User: The target is a MarR family winged helix-turn-helix transcriptional regulator from Rhodobacterales.

Target sequence: MKVGQKMQSNFAAAILIEKIVRETYTKRSSTAIQPLQWSILRYLQRTPDAQCTMSMLANFLGLTHGPVVRAISTLVKRGLVEQTANLQDARSKTLTLTKAGHEALKLDPILGIASRIGSLPENDRQQFVKLVRSLAMYPVKEDLSENEVNTSN

Starting nanobody, numbered sequentially along the chain: QVQLVESGGGLAQAGGSLRLSCAASGRTISGYDMAWFRQPPGKEREFVAAGFALDGGTYYADSVKGRFTISRDNAKNTVYLQMNSLKPEDTAVYYCAAGPFISRSFSRKDGYWGQGTQVTVSS

Backbone model:
């Protein structure tokens, strides 16, 4: 049945997407920047002017504060991120990239995924970029209803 | 801090046009994704259109594709939604949103939102 084949190929594509992402981060050394840490660096690159807080990061990453605090602590210790006093709340801190943090992003493993996308025939590449954008904007009404219940604090 | 203020809403006839503006202040929005959401009467908020900062790409909900156009003017720190061929179903409060990574699940916790502007389309 075409419907059953469509569901199987959708599932296979989703597994392949996960595999592509995981392959990007297979290096595990004590000095390697970890996947969560890369996500933080990318977010900070897009949030200039010291506007990023721990809470914004935790919400963006879909994580509680603990893992985010530990990742930030490591990035600060490595000189890639700074914490500074929040102008509106002196007890809160904002997060910014250092010069070293900006330099590290030049070697971001996500560029390997970007290169793989760039290797597609031009018509396929354009369509792929358009379709990934569509997936990012796909309606998730069922998830939104559960999220509204779970995100009420 | 970024503050977003929508304008340009009002009453329109079916088949007519309106242009919504979203002026940003406090910080430049040139590095942010920008989006329009709307909330029809008695319904949940829904995505309308997005403009992506990294590559200038756009994405539209199927219900507005071909009729609405999102654009930005970085010099004016402003985002627009040109709404043509308006339908009564377009009646809603329209919200402008901004953040580093706009997606369908983007919420008030993820970035900046305007207060909304009412659009009413009569038949």

Expert: Every structure and effect described here is computed by structure prediction, and none is measured.

User: Could you tell me whether the K109S substitution tends to improve or spoil binding?

Expert: It is predicted to spoil it, so the starting design remains the current lead. K109, in the binder's CDR3, rests against target N59 and makes a backbone hydrogen bond to it. Serine still hydrogen-bonds to N59 but loses the packing, and binder R104 loses touch with target Y138. The long lysine chain probably supplies contact surface that serine lacks.

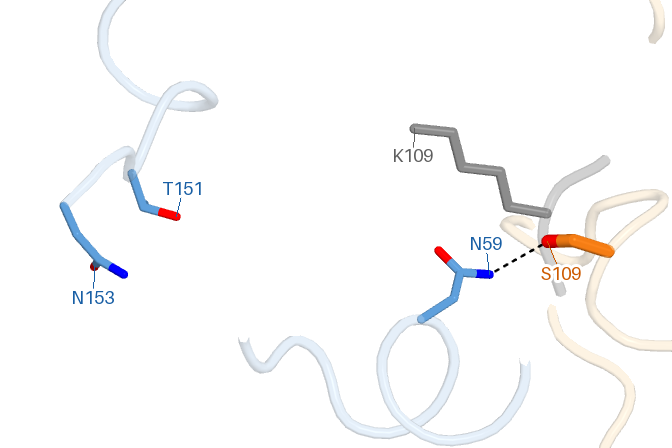
K109S near target N59, with the old side chain gray, the new one orange and target residues blue. In every panel, a dashed line is a polar contact in that particular model; the discussion ignores those that don't recur across predictions.

User: Is this binder improved by R104F?

Expert: It appears not; predicted binding is about the same, and the substitution is not kept. R104 in CDR3 makes a backbone-to-backbone hydrogen bond with target A136 and lies along M137, Y138 and P139. With phenylalanine, the binder shifts and only the M137 contact survives at this position. The contacts don't explain why that costs so little.

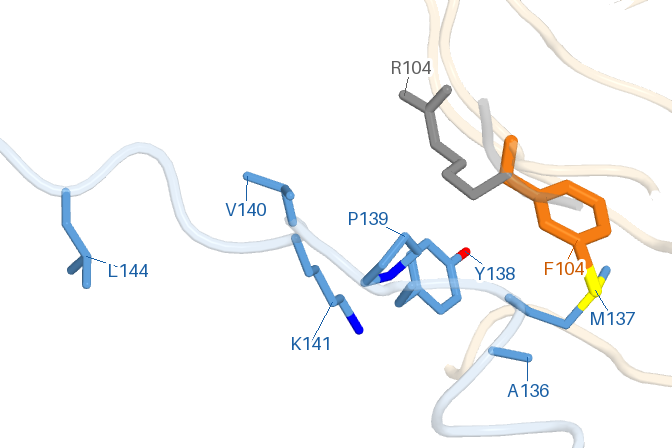
R104F beside target A136, M137, Y138 and P139.

User: Do F52Y and Y59R together strengthen or weaken the complex?

Expert: They weaken the modelled complex greatly. In the current lead, these CDR2 rings both touch target R133 and M137, and binder Y59 also reaches target S134. The mutant cannot be placed reliably on the target. An added hydroxyl near methionine or a positive charge near R133 could be unfavorable, but the two effects can't be separated.

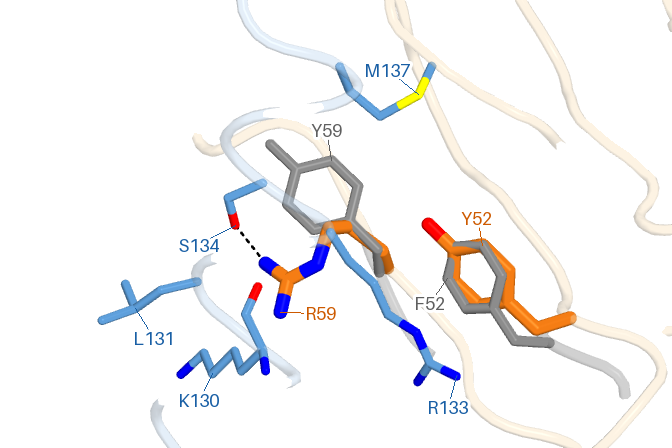
F52Y and Y59R with target R133, S134 and M137.

User: I would like to know whether G57A with I102Y tends to improve or spoil binding.

Expert: The pair is expected to spoil it badly. G57 in CDR2 only grazes target R133, as I102 in CDR3 does target M137. No dependable binding arrangement emerges for the mutant. Both substitutions add bulk, so crowding is possible, though such light contacts don't establish a cause.

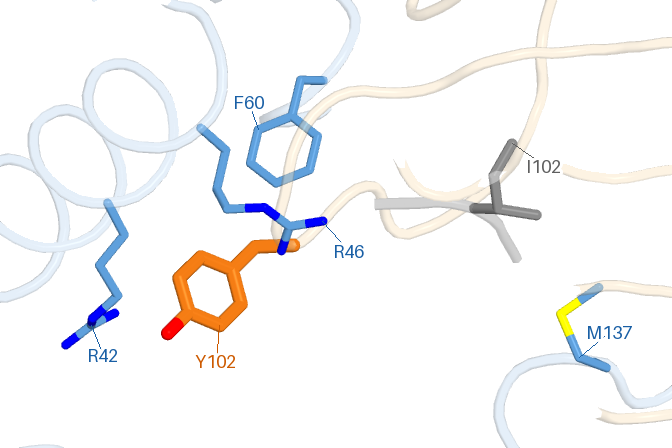
I102Y laid onto the earlier design's pose, near target R42, R46, F60 and M137.

User: Is the binder improved by D110G?

Expert: It appears not; the prediction hardly changes, and the starting design stays the current lead. D110 in CDR3 hydrogen-bonds to target N59, whereas glycine merely brushes target Y43, M56 and N59. Binder R104 also loses its contact with target Y138. The aspartate's bond seems to be worth little overall, perhaps because taking a charged group out of water offsets the gain.

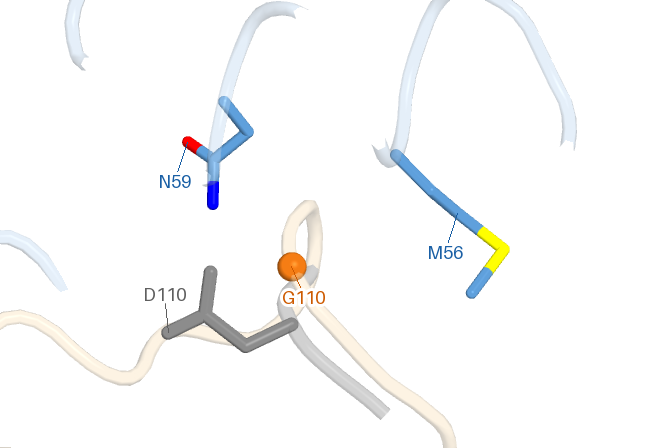
D110G next to target M56 and N59.

User: Does D110N strengthen or weaken the complex?

Expert: It strengthens the predicted complex greatly, and this mutant becomes the current lead. In place of aspartate's hydrogen bond to target N59, asparagine nestles against both N59 and F60. The binder repositions: its F101 trades target Y43 for R42, and its R27 gives up a salt bridge with target D49. Glycine also removes the charge but brings no gain, so the benefit probably needs a neutral side chain that can also pack against the F60 ring.

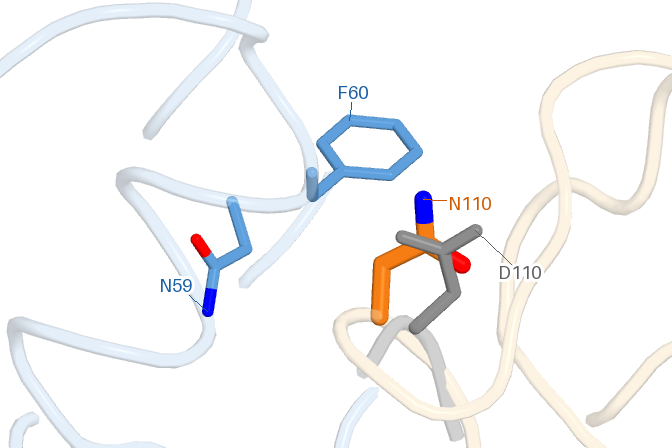
D110N next to target N59 and F60.

User: Please tell me whether G31V with Y32L tends to improve or spoil binding.

Expert: The pair is predicted to improve it, and both join D110N in the current lead. In CDR1, V31 preserves the backbone hydrogen bond that glycine makes to target R46. Binder Y32 touches target T47 and P48, while L32 touches only P48, and the binder settles differently. Leucine may fit the nonpolar proline ring better, but this mutant alone can't assign credit to either substitution.

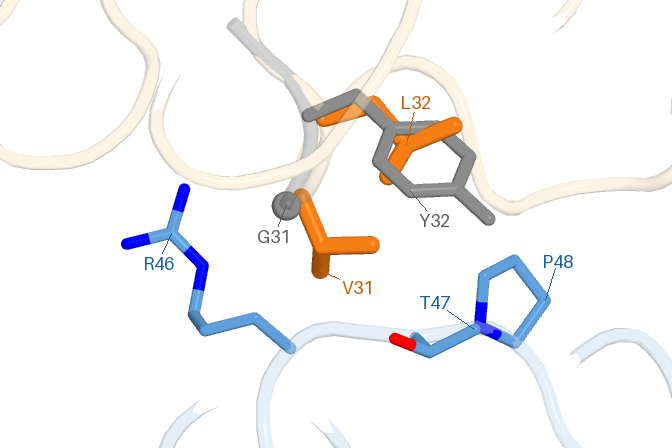
G31V and Y32L with target R46, T47 and P48.

User: Is the current lead improved by L32Y together with R104F?

Expert: It appears not; computed binding worsens sharply. Binder position 32 loses target P48 and finds no stable partner. Position 104 loses its backbone bond with target A136 and its packing along A136 to Y138, leaving just a glancing touch on A136. As the binder moves, its N110 leaves target N59 and its Y112 leaves target Q51 and M56. Either substitution could drive this wider disruption.

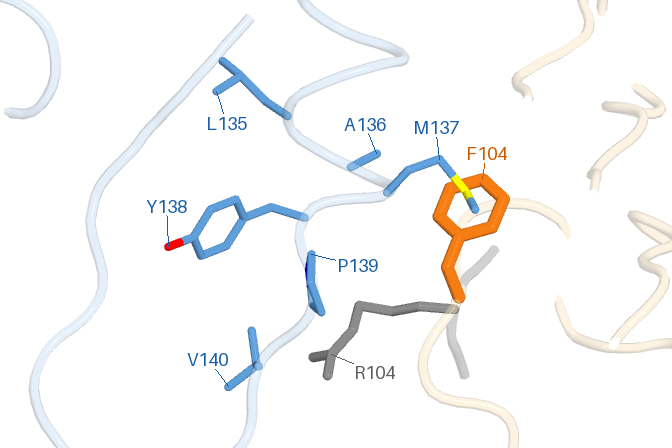
R104F near target A136, M137 and Y138.

User: Does P100R strengthen or weaken the complex?

Expert: It weakens it severely in the prediction. P100 in CDR3 sits against target Y43 and R46, and the arginine mutant has no trustworthy placement. Proline is compact and restrains the backbone, so a long, flexible replacement may unsettle the loop while also bringing positive charge close to R46.

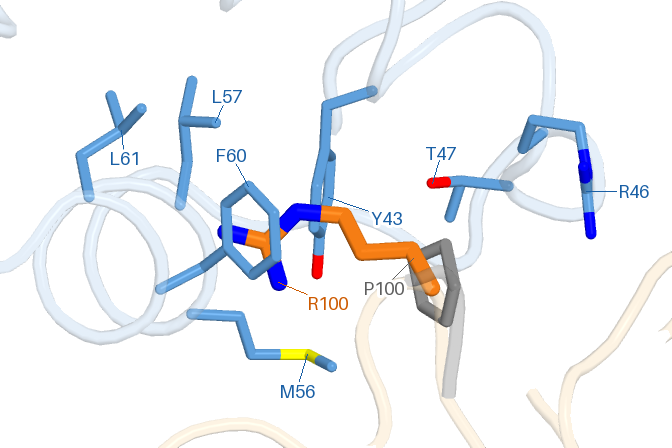
P100R laid onto the earlier design's pose, near target Y43, R46 and F60.

User: Could you say whether N110Y tends to improve or spoil binding?

Expert: It tends to spoil predicted binding. Tyrosine keeps asparagine's contact with target F60 and adds a backbone hydrogen bond to target Y43, but no longer rests on N59. Binder S103 also loses target A136, and binder Y112 loses its hydrogen bond to the backbone of target Q51. The ring may be too large to fit without disturbing the rest of CDR3.

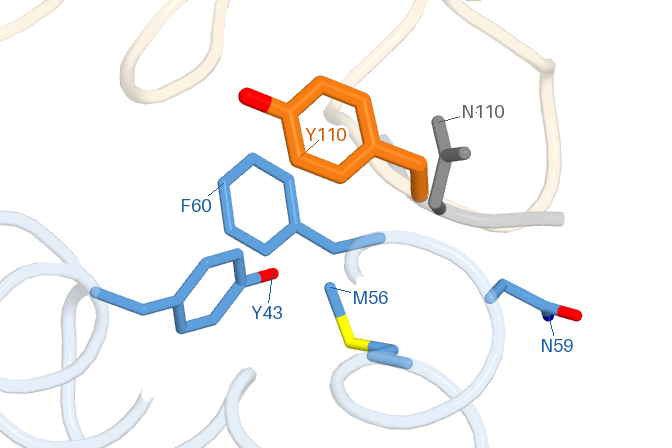
N110Y among target Y43, M56, N59 and F60.

User: Is the binder improved by N110G?

Expert: It appears not; modelled binding worsens. Glycine makes backbone hydrogen bonds to target Y43 and N59, and binder S107 gains a bond to N59, but asparagine's packing against N59 and F60 is gone. The extra hydrogen bonds apparently don't compensate for a side chain that fills this space.

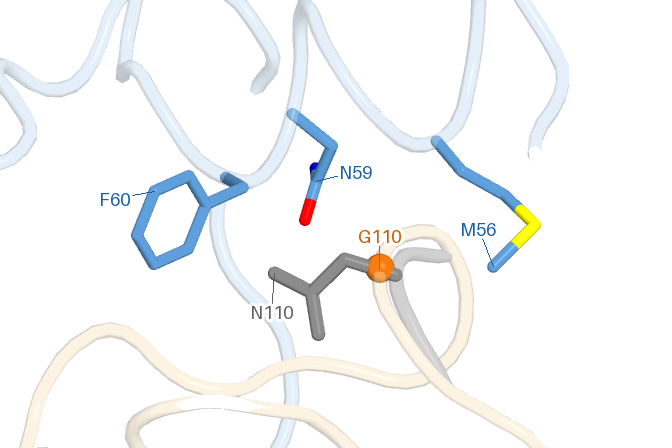
N110G beside target M56, N59 and F60.

User: Do F52Y and F101L together strengthen or weaken the complex?

Expert: They are predicted to weaken it greatly. Binder position 52 keeps target R133 but loses M137, while position 101 keeps target F60 but loses R42 and R46. In the altered pose, binder P100 gains a backbone bond to target R46 and contact with F60, and binder Y112 loses its bond to target Q51. Leucine lacks the broad, flat face that suits arginine side chains, and a hydroxyl may suit M137 poorly. Neither substitution is tested alone, so the blame stays uncertain.

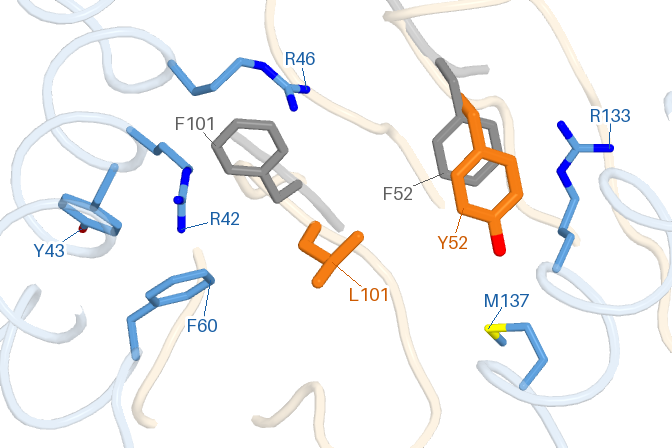
F52Y and F101L with target R42, R46, F60, R133 and M137.

User: I would like to know whether P100V tends to improve or spoil binding.

Expert: It is expected to spoil it badly. Valine retains proline's contacts with target Y43 and R46 and adds F60, and binder R27 now touches target D49. However, the binder moves, and its F101, S103 and N110 lose target R46, A136 and F60, respectively. Since both a small nonpolar residue and arginine fare poorly here, proline's likely role is to shape CDR3 for the residues that follow.

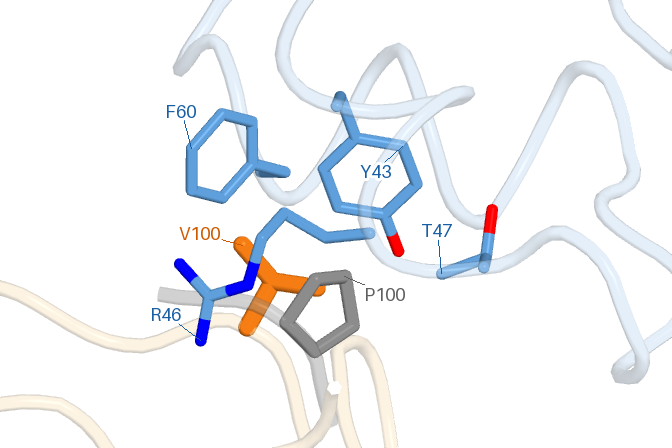
P100V among target Y43, R46, T47 and F60.

User: Is the binder improved by L32Y alone?

Expert: It appears not; predicted binding worsens. Leucine sits against target P48, whereas the restored tyrosine only skims R46, T47 and P48, and binder S103 loses target A136. Because V31 stays in place, this comparison shows that L32 contributes in its own right, plausibly through a closer nonpolar fit. Whether V31 helps remains open.

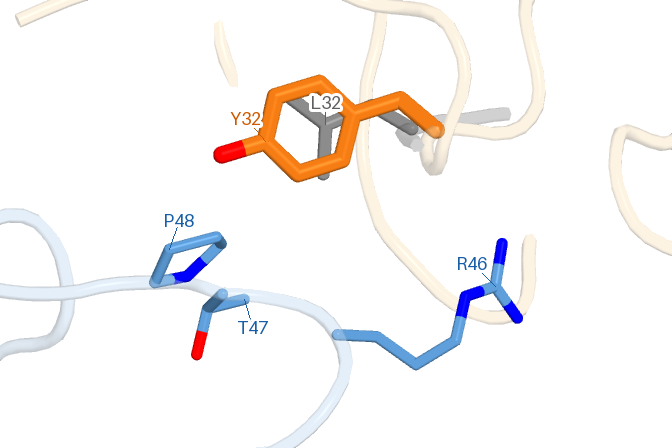
L32Y beside target R46, T47 and P48.

User: Does R104F alone strengthen or weaken the current lead's complex?

Expert: It weakens the computed complex greatly. Phenylalanine keeps only target M137, giving up the backbone bond with A136 and the packing against A136 and Y138. The binder shifts, and its N110 comes off target F60. The same substitution is about neutral in the starting design, which lacks that N110 contact. Arginine may therefore matter here because it supports the newer pose.

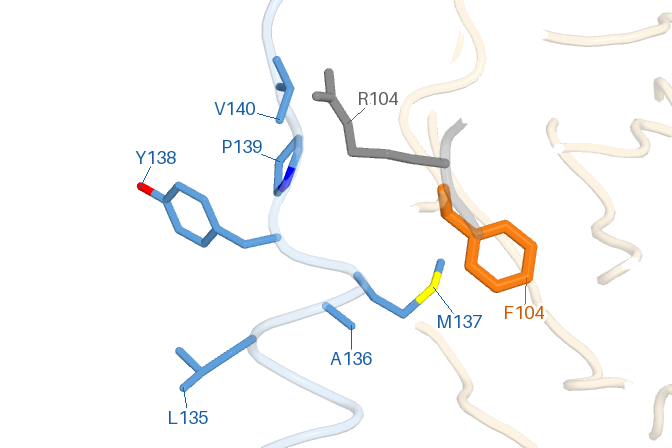
R104F alongside target A136, M137, Y138 and P139.

User: Please tell me whether Y59I tends to improve or spoil binding.

Expert: It is predicted to spoil it. Binder Y59 lies against target S134 and M137, and isoleucine touches both of these plus R133. The contacts don't account for the decline, although a flat ring may cover this helix surface better than a branched chain.

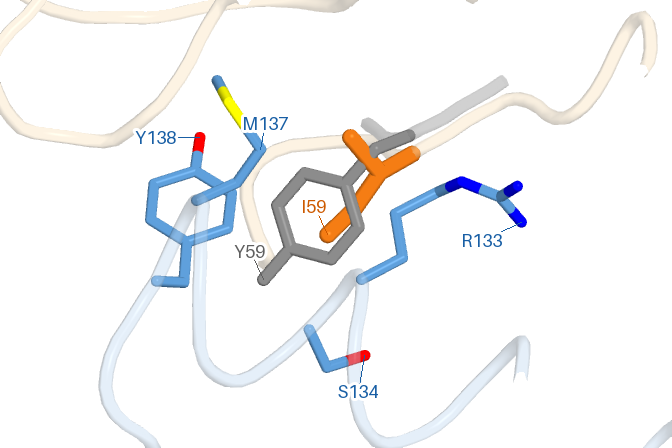
Y59I near target R133, S134 and M137.

User: Is the binder improved by P100K?

Expert: It appears not; expected binding is far worse. Where proline fits against target Y43 and R46, lysine leaves the binder without a credible docked position. Repulsion from R46 may contribute, but uncharged valine also does badly, so losing proline's backbone restraint is the likelier common cause.

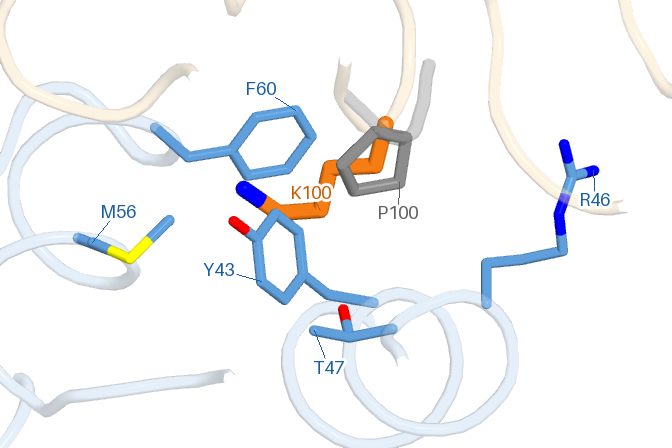
P100K laid onto the earlier design's pose, near target Y43, R46 and F60.

User: Do S107N and Y112K together strengthen or weaken the complex?

Expert: They weaken it severely in the prediction. In CDR3, S107 only grazes target N59, while Y112 hydrogen-bonds to the backbone of target Q51 and leans on M56. Neither replacement holds a lasting contact. The binder moves, separating its L32 from target P48 and costing both S103's contact and R104's backbone bond with target A136. Y112 has more to lose, but its effect isn't isolated.

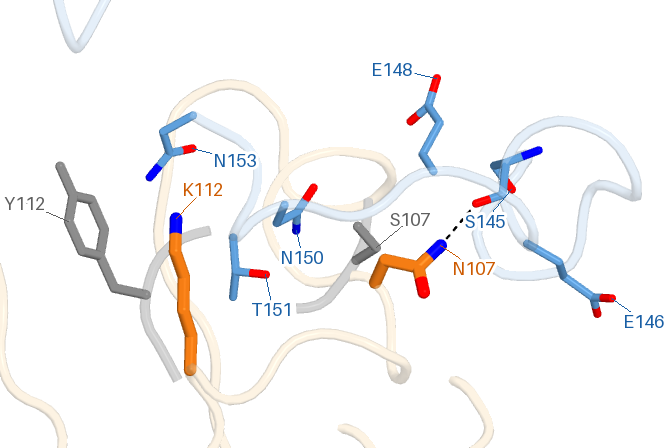
S107N and Y112K, with the old binder laid onto the new pose, near target E146, E148, N150 and T151.

User: Which design is best overall?

Expert: The one carrying G31V, Y32L and D110N. It is predicted to bind far better than the starting nanobody, with moderate confidence in the modelled interface.

Its sequence is: QVQLVESGGGLAQAGGSLRLSCAASGRTISVLDMAWFRQPPGKEREFVAAGFALDGGTYYADSVKGRFTISRDNAKNTVYLQMNSLKPEDTAVYYCAAGPFISRSFSRKNGYWGQGTQVTVSS

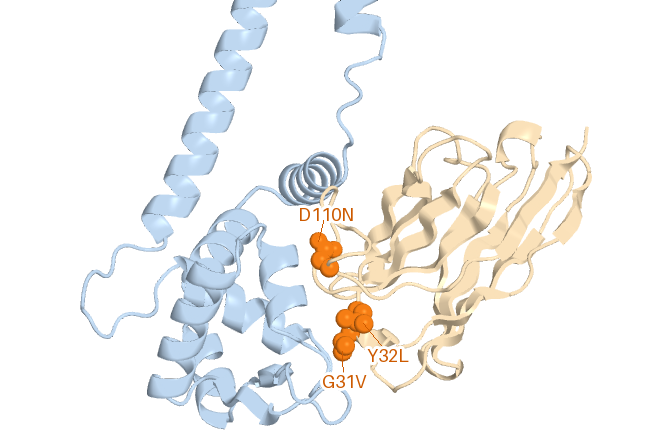
The whole final complex, with the target pale blue, the binder pale orange and the G31V, Y32L and D110N side chains as orange spheres.

User: What does this target want from a binder?

Expert: The predictions favor a well-shaped CDR3 spanning two patches. On the first, rigid P100 and aromatic F101 cover target R42, Y43, R46 and F60. Neutral, medium-sized N110 fits against target N59 and F60, long K109 lies along N59, and Y112 reaches target Q51 and M56. CDR1 adds nonpolar L32 against target P48 and a salt bridge from D33 to target R46.

On the second patch, the binder's aromatic F47, F52 and Y59 gather with I102 around target M137. Binder D55 forms a salt bridge with target R133, and binder R104 runs along target A136 to Y138. Both salt bridges appear in the modelled structure, but no substitution tests them.

The predictions argue against replacing binder P100, shortening K109 to serine, or placing aspartate, glycine or tyrosine at 110. They also disfavor tyrosine at 32, isoleucine at 59 and, in the improved design, phenylalanine at 104. In general, they favor side chains that fit while preserving the rest of CDR3's contacts over those that gain a local contact at their neighbors' expense.